# Reshaping a minibinder against THEM4

A phenylalanine in a helix near the end of the target chain is the landmark of this site, with several hydrophobic binder side chains gathered around its ring. The target is the acyl-coenzyme A thioesterase THEM4 from Acidobacteriota, and its partner is a 63-residue minibinder. All structures and effects on binding here are computed predictions, not measurements.

Target sequence: MATKTPARRRHAHGHDTHKIKMPKNTCFGCGKDNPDGMKLKFFIDEEQQQTVCHFRLTQKYQGPPGHAHGGIIATILDEAMGKVNKLRHVIALTKTMNVEYLKPVPLKQRLTAVGYEKSVEGRKHLNAAEIRNEAGEVLARCEGLFIAVDAEAMFKKYVR

Starting binder: MHFSEEELRELEREAEELPPEERAFLAEATRIARRIRAARSSSARRRAKIEFIDHLSDNLQFI

Folding the sequences together gives this model.
């Protein structure tokens, strides 16, 4: 069993109090530091209680000819819903997703992903998301159940 | 959410020994945790707890 042992994990480093460096974000969906990732940029709209991403998909995300792979669509929807948890200031993990593929999602066209909350019961956060084209048509949508984690416990295990 | 003074001192000690990238993250998390402990009202404590969770959320990817 791993225990907290400062000496085993410690390096001598200079400390720069004027500059705070954050860990790299290599998430496949939204990580800015993942060279092979999608680099989706979501904005949190506090007034509308929504998460919003405007994006286009390049050829490398193709499933059917000229259109996005269903797994890529699911990734976008999962990201949109997951960012909703920031509105509640919780960290939560995806437990289940139900994706509906309503119309083909085209490559190389402007698309918008929107996420929003449906309900919260204890640790259970039911969120939803959709992908819309410029005309406002819903091309795909999703409902997902997220389970909130104990942020303090998670953090304490991180530093053990 | 409760951090004892001993836990906070341990976190500060660990942060000083980490690589720069990890040190910044842990140092900021610890700073916020100290504000949670020192809060003199329930509203100040709540705001600090939110800041703590947001810091973790913005800097840790769990899926």
């Amino acid at each position: 069993m791993a225990t907290k042992t400062p000496a085993r994990r410690r390096h001598a480093h200079g400390h720069d109090t004027h500059k705070i460096k954050m860990p790299k974000n290599t998430c496949f969906g939204c990580g800015k530091d993942n060279p092979d990732g999608m680099k989706l940029k979501f904005f949190i709209d506090e007034e509308q209680q929504q998460t919003v991403c405007h994006f286009r998909l390049t050829q490398k995300y193709q499933g059917p000819p000229g259109h996005a792979h269903g797994g890529i669509i699911a990734t976008i929807l999962d990201e949109a819903m997951g960012k909703v948890n920031k509105l509640r200031h919780v960290i939560a993990l995806t437990k289940t997703m139900n994706v509906e593929y309503l119309k083909p999602v085209p490559l190389k066209q402007r698309l918008t992903a929107v996420g929003y909350e449906k309900s919260v019961e204890g640790r259970k956060h039911l969120n939803a998301a959709e992908i819309r084209n410029e005309a406002g048509e819903v091309l795909a949508r999703c409902e997902g159940l997220f389970i909130a984690v104990d942020a303090e416990a998670m953090f304490k295990k991180y530093v053990r | 959410m409760h951090f004892s003074e001993e836990e906070l001192r341990e976190l500060e000690r660990e942060a000083e020994e980490l690589p720069p990238e990890e040190r910044a993250f842990l140092a900021e998390a610890t700073r916020i945790a100290r504000r949670i402990r020192a809060a003199r009202s329930s509203s100040a404590r709540r705001r600090a707890k939110i800041e703590f969770i947001d810091h973790l959320s913005d800097n840790l990817q769990f899926i």

Target residues are always labelled as such; all others belong to the binder. The landmark, target Phe155, initially meets Phe3, Leu11, Leu26, Ala29, Phe52 and Leu56. The binder's third helix also lies against target Lys86, His89, Val90 and Ile91, while its second reaches the loop around target Pro23. Each candidate is made from, and compared with, the best design so far, called the baseline.

## N59K

Does N59K leave the target bound more firmly than the baseline does?

No, less firmly, by prediction. Asn59, in the third helix, rests against target Pro23, whereas lysine only grazes target Pro23, Lys24 and Asn25. The binder shifts, and Ser57 loses a hydrogen bond to target Lys86. Positive charge may be unwelcome near these target lysines.

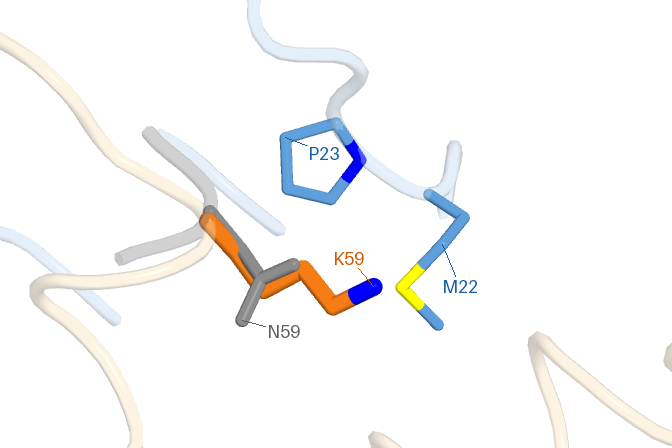
N59K beside target Met22 and Pro23, with the old side chain gray, the new one orange and target residues blue. Throughout, dashed lines are the polar contacts of just the one model drawn; a bond that most other predictions lack is treated as absent in the text.

## F3A

Does F3A leave binding unchanged?

No, predicted binding goes down. Phe3, in the opening loop, lies against target Glu152, Phe155 and Lys156. With alanine the binder cannot be placed reliably, but a methyl group presumably covers too little of that surface.

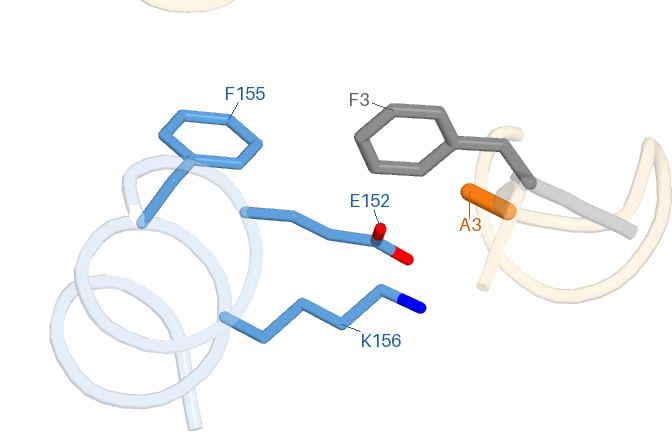
F3A, laid onto the earlier pose, with target Glu152, Phe155 and Lys156.

## E22P/N59S

Is binding preserved in the E22P/N59S candidate?

No, it is predicted to fall sharply. In the baseline, Glu22 skims target Tyr158 and Asn59 meets target Pro23; the candidate has no dependable pose. Proline may disturb the second helix, or serine may be too short, but their effects cannot be separated.

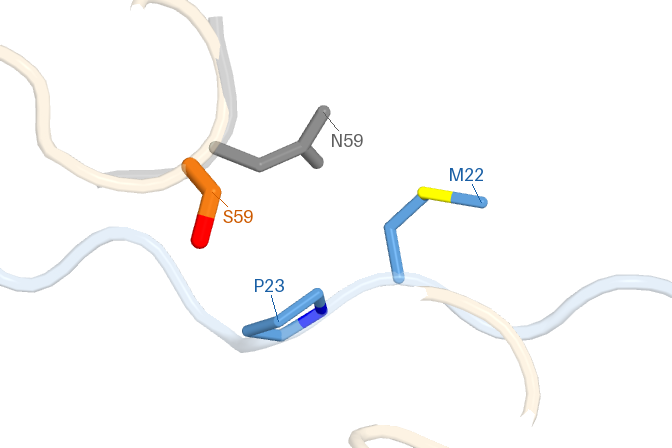
N59S, laid onto the earlier pose, with target Met22 and Pro23.

## F52L

How would you characterise the impact of F52L on the bound state?

The modelled bound state is destabilised. Phe52 reaches from the third helix to target Phe155, while leucine finds no lasting partner, suggesting that the ring's reach matters. The binder moves, losing hydrogen bonds from Asp54 to target His89 and from Ser57 to target Lys86.

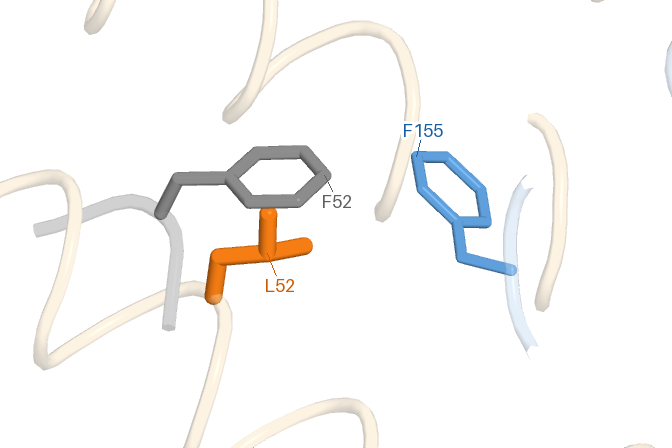
F52L beside target Phe155.

## I50N/I53V

Is the target held more firmly with I50N/I53V?

Yes, more firmly in the prediction, and this becomes the baseline. Both positions lie in the third helix. Asn50 keeps isoleucine's contact with target His89, while Val53 retains target Val90 and Ile91 and adds target His89 and Ala151. A smaller side chain may let the helix settle closer, and an amide may suit histidine, though neither mutation is tested alone.

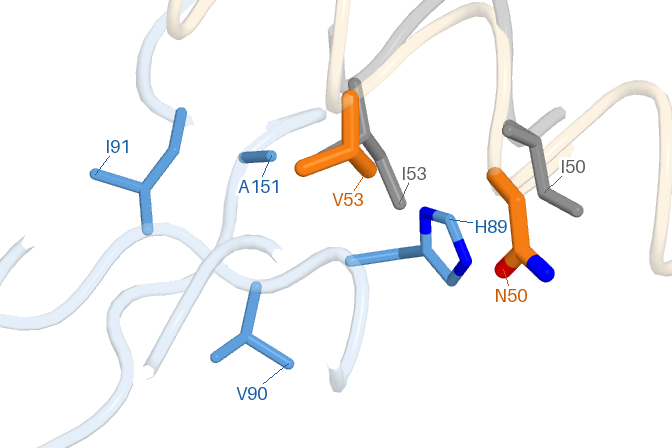
I50N/I53V with target His89, Val90, Ile91 and Ala151.

## E14D/F52Y

Does binding stay the same with E14D/F52Y?

No, computed binding drops steeply. In the first helix, the shorter Asp14 loses a faint contact with target Val159. Tyr52 meets target Glu152 instead of target Phe155. Its hydroxyl may fit poorly in the hydrophobic cluster, although Asp14 could share the blame.

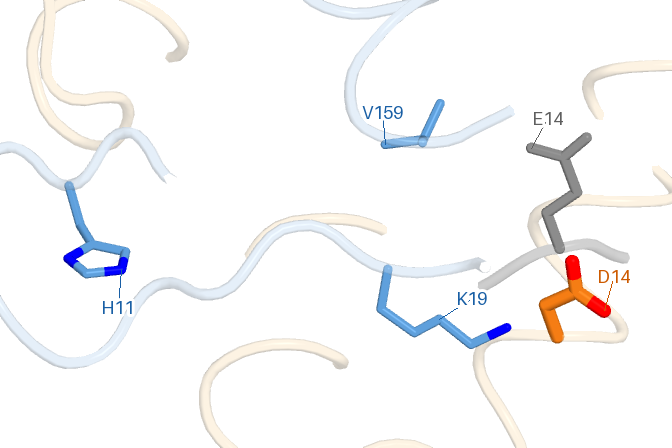
E14D with target His11, Lys19 and Val159.

## L11A

Does the L11A candidate preserve binding?

Yes, predicted binding is essentially preserved, though the baseline keeps leucine. Leu11, in the first helix, touches target Phe155 and Val159; alanine reaches only the latter. New contacts may compensate, including Phe3 with target Glu152 and Leu26 with target Tyr158.

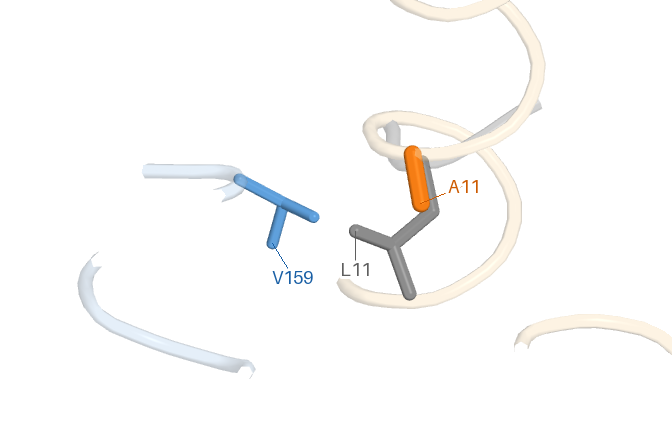
L11A beside target Val159, with the old binder laid onto the new pose.

## F3L/N59R

What does F3L/N59R do to the bound state?

It is predicted to destabilise it. Leu3 keeps the ring's partners, target Phe155 and Lys156, and adds target Glu152. Arg59 only brushes the loop at target Pro23, as lysine did, and His2 loses its backbone hydrogen bond to target Lys156. Either the missing ring or the added charge could be responsible.

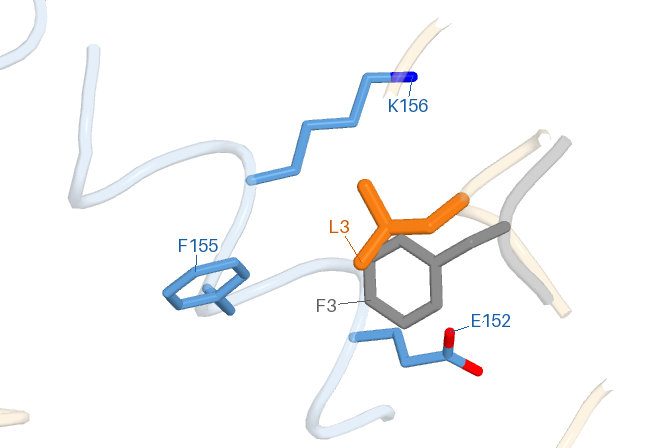
F3L with target Glu152, Phe155 and Lys156, the old binder laid onto the new pose.

## F3L/E17Q

Would F3L/E17Q hold the target more firmly than the baseline?

No, a looser hold is expected. Leu3 still meets target Phe155 and Lys156, and Gln17, in the first helix, grazes target Thr17 where glutamate had no stable partner. Met1 and His2 both lose contacts. Since both Leu3 candidates fall behind, phenylalanine may seat the opening loop better, though neither isolates it.

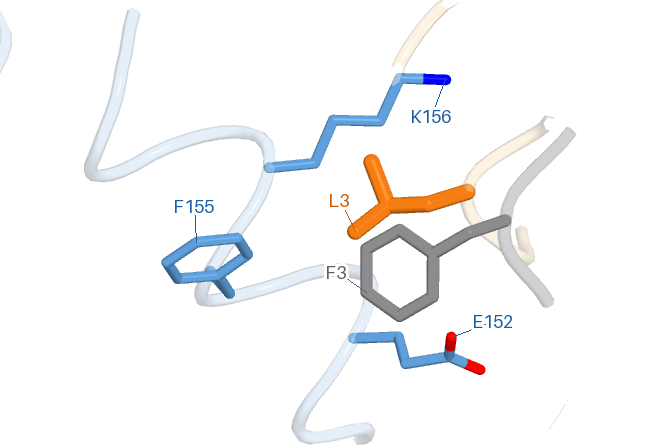
F3L near target Glu152, Phe155 and Lys156, the old binder overlaid on the new pose.

## I63N

Does I63N leave binding unchanged?

No, modelled binding goes down. Ile63, the binder's last residue, lies against target Met154 and Tyr158. Asparagine leaves them and scarcely reaches target Leu93, while Val53 loses target Ala151. In this baseline, the tail's hydrophobic contact appears useful.

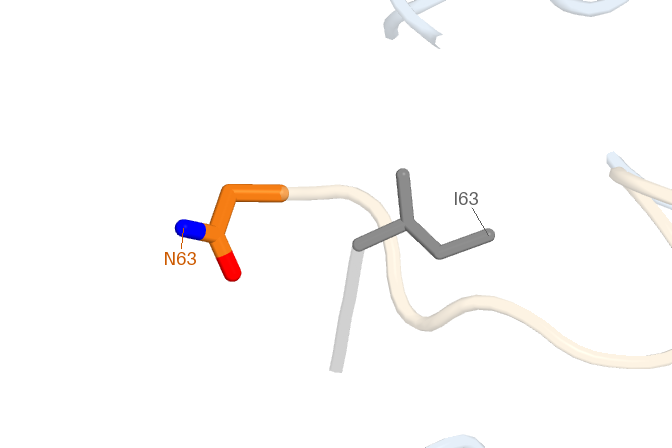
I63N, the old binder laid onto the new pose, with no target residue close enough to draw.

## E14Q/N59Y

Is binding maintained with E14Q/N59Y?

No, it is reduced in the prediction. Gln14 loses glutamate's light touch on target Val159. Yet Tyr59 meets target Pro23 more fully than asparagine does, and Phe62 gains target Met154, so the contacts do not readily explain the decline.

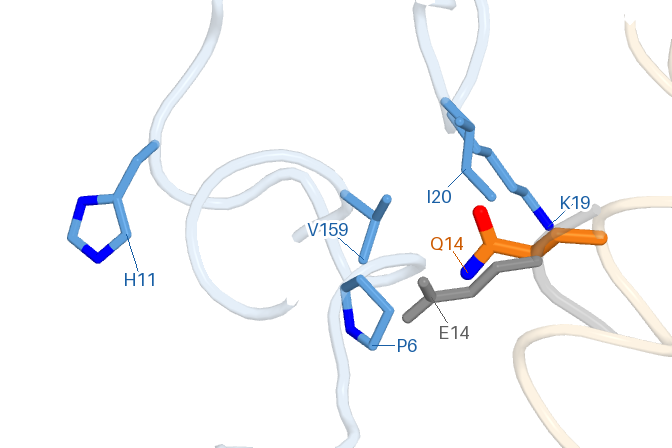
E14Q with target residues including Lys19, Ile20 and Val159.

## N50A/D58E

How does N50A/D58E affect the bound state?

The computed bound state is strongly destabilised. Ala50 still touches target His89, but the salt bridge from Asp58, in the third helix, to target Lys86 disappears. Glutamate has the same charge, so its extra length may fit less well. Losing the Asn50 amide could also contribute.

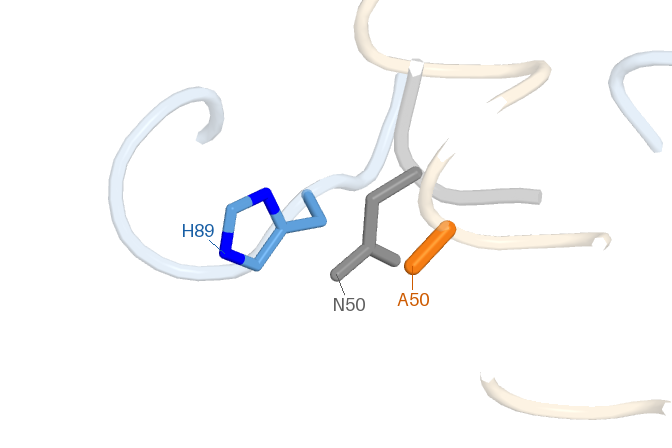
N50A beside target His89.

## N50M

Does N50M give a firmer hold on the target?

No, the predicted hold is weaker. Methionine keeps the contact with target His89, but the binder shifts, separating Val53 from target Ala151 and Met1 from target Glu152. A compact polar residue seems to suit this spot better than a long hydrophobic one.

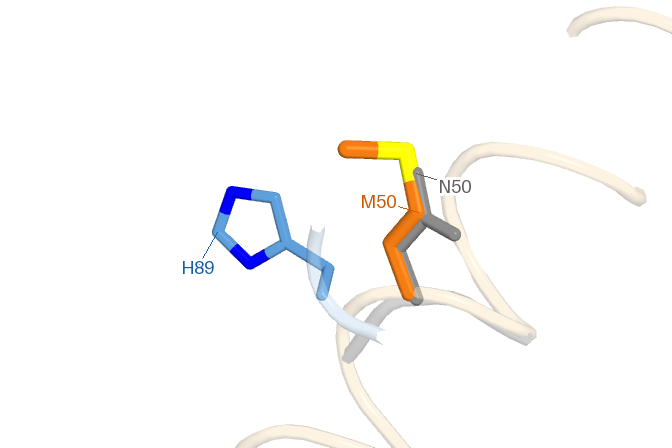
N50M beside target His89, with the old binder laid onto the new pose.

## E21R

Is binding unaffected by E21R?

No, predicted binding goes up, and Arg21 joins the baseline. Glu21, in the second helix, only skims target Met22 and Pro23. Arginine lies against target Met22, which Asn59 now reaches too. Its long hydrocarbon stem plausibly suits methionine, and the charge reversal may also help.

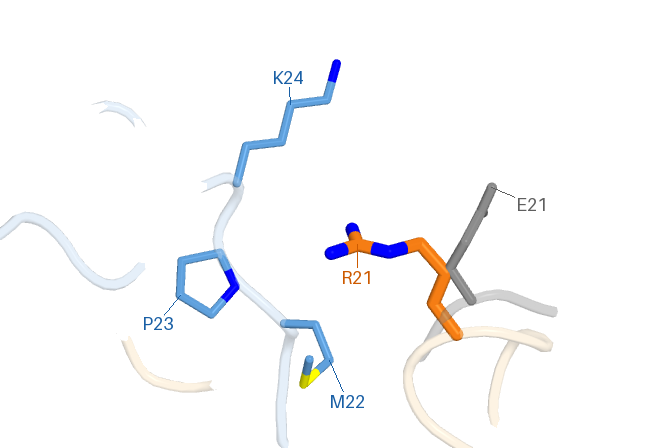
E21R with target Met22, Pro23 and Lys24.

## L18I/I63L

Is binding preserved in the L18I/I63L candidate?

No, a large reduction is predicted. Ile63 only grazes target Leu93 in this baseline, and leucine gains target Met154, Phe155 and Tyr158. However, Ile18, in the loop before the second helix, loses a faint contact with target Ile20. Glu22 loses its hydrogen bond to the backbone of target Met22, and Phe25 leaves that residue too. These losses may outweigh the tail's gains, whichever mutation causes them.

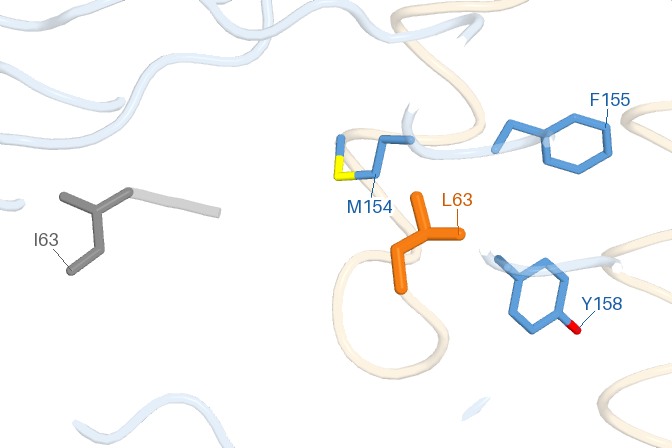
I63L with target Met154, Phe155 and Tyr158, the old binder laid onto the new pose.

## R21Y/D58E

How would you describe the effect of R21Y/D58E on the bound state?

The modelled complex is less stable. Tyr21 gives up arginine's contact with target Met22 for glancing ones, and Glu22 and Phe25 also let go of that methionine. Glu58 keeps the salt bridge to target Lys86 this time, which points tentatively to Tyr21.

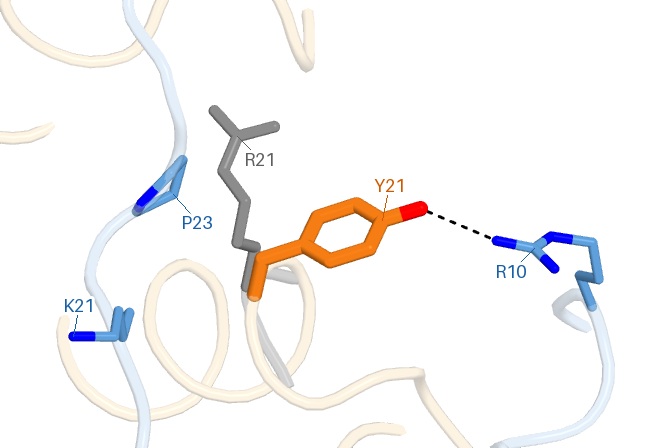
R21Y with target Arg10, Lys21 and Pro23, the old binder laid onto the new pose.

## Q61G

Does Q61G leave the target more firmly bound?

No, less firmly, as computed. Gln61, in the tail, hydrogen-bonds to target Asn25. Glycine has no side chain to do so and probably loosens the tail. A new salt bridge between Arg21 and target Asp33 apparently fails to compensate.

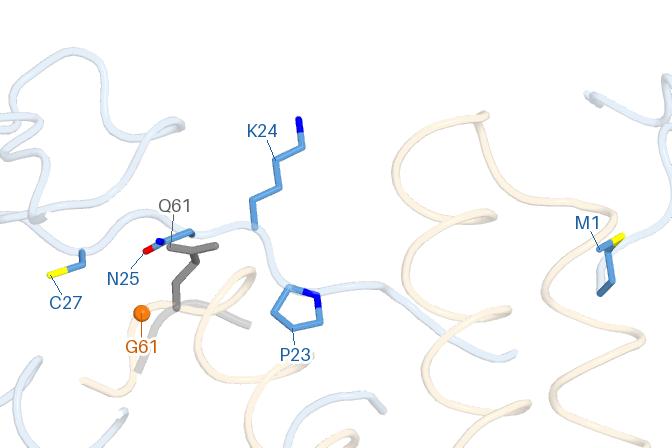
Q61G with target residues including Pro23, Asn25 and Cys27.

## E14L/F62P

Does E14L/F62P leave binding as it is?

No, predicted binding rises, and both mutations are carried forward. Leu14, like glutamate, only brushes target Val159. Pro62 keeps phenylalanine's contact with target Ile91 and exchanges target Met154 for target Leu93. Leu60 takes over that methionine, and Gln61 gains hydrogen bonds to target Thr26 and Tyr158. Proline's rigidity may organise the tail, but Leu14 could contribute too.

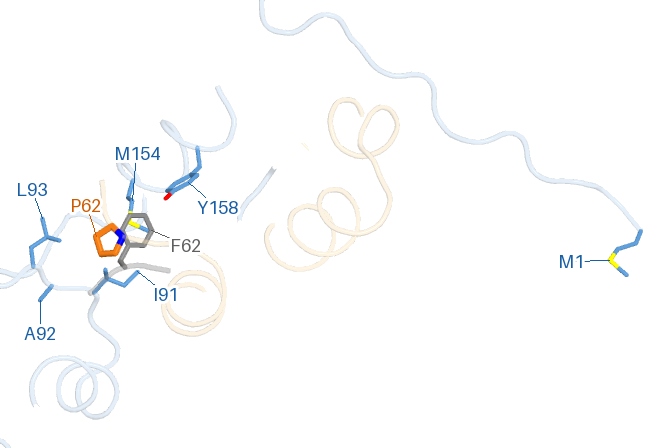
F62P with target residues including Ile91, Leu93, Met154 and Tyr158.

## I63N beside Pro62

Is binding preserved when I63N is made in this baseline?

It is preserved and improved in the prediction, so Asn63 is kept. Isoleucine lies against target Lys157 and Tyr158, whereas asparagine lightly touches target Cys27, Glu79 and Lys83. Gln61 loses its two new hydrogen bonds, but Leu14 gains target Ile20 and Arg21 hydrogen-bonds to the backbone of target Met22. The benefit may come from this repositioning. The same mutation hurt earlier, so its effect depends on the surrounding sequence.

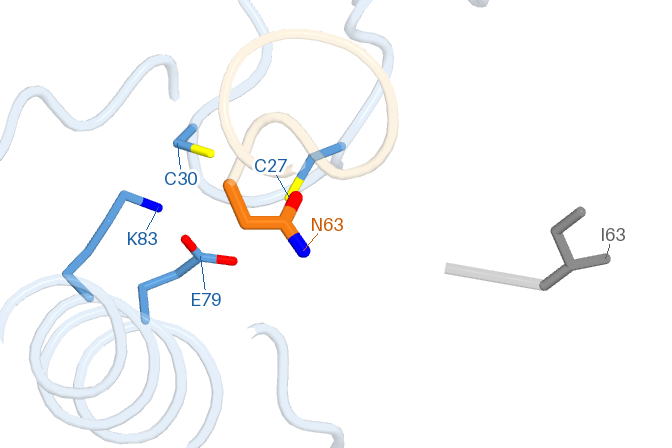
I63N with target Cys27, Cys30, Glu79 and Lys83, the old binder laid onto the new pose.

## What THEM4 asks of a binder

The best design overall carries E14L/E21R/I50N/I53V/F62P/I63N. Its predicted binding is far better than the starting binder's, and its interface is modelled with confidence.

Final binder: MHFSEEELRELERLAEELPPRERAFLAEATRIARRIRAARSSSARRRAKNEFVDHLSDNLQPN

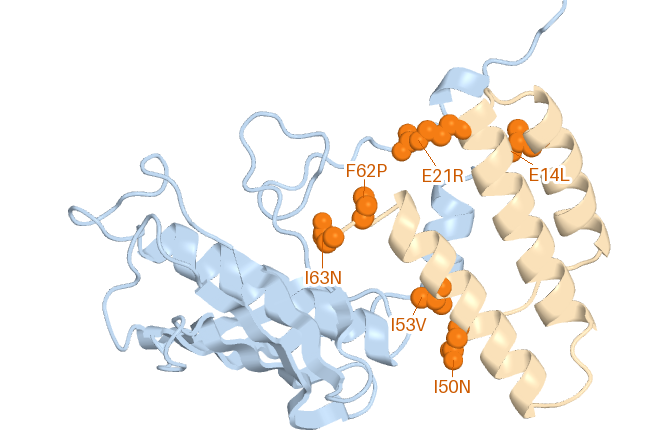
The final complex, with the target pale blue, the binder pale orange and side chains that differ from the start as orange spheres.

The predictions favour a hydrophobic cluster around target Phe155, with phenylalanine at binder positions 3 and 52. Phe25, Leu26, Ala29 and Leu56 also line it but are untested, while position 11 tolerates alanine. Against target His89 to Ile91, they favour compact, polar Asn50 paired with small, hydrophobic Val53. Nearby, Asp54 hydrogen-bonds to target His89, and Ser57 and Asp58 engage target Lys86.

At target Met22, the predictions favour arginine at position 21, which joins Glu22 in both lying against the residue and bonding to its backbone. They also favour Pro62 together with Leu14 and, in that setting, a polar Asn63.

They disfavour smaller side chains at positions 3 and 52, methionine at 50, lysine at 59 and glycine at 61. Tyrosine at 21 or 52, proline at 22, glutamate at 58 and L18I/I63L are also suspect, though seen only in paired mutations. Extra contacts in the tail appear to be a poor trade when they come at the cost of the hold on target Met22.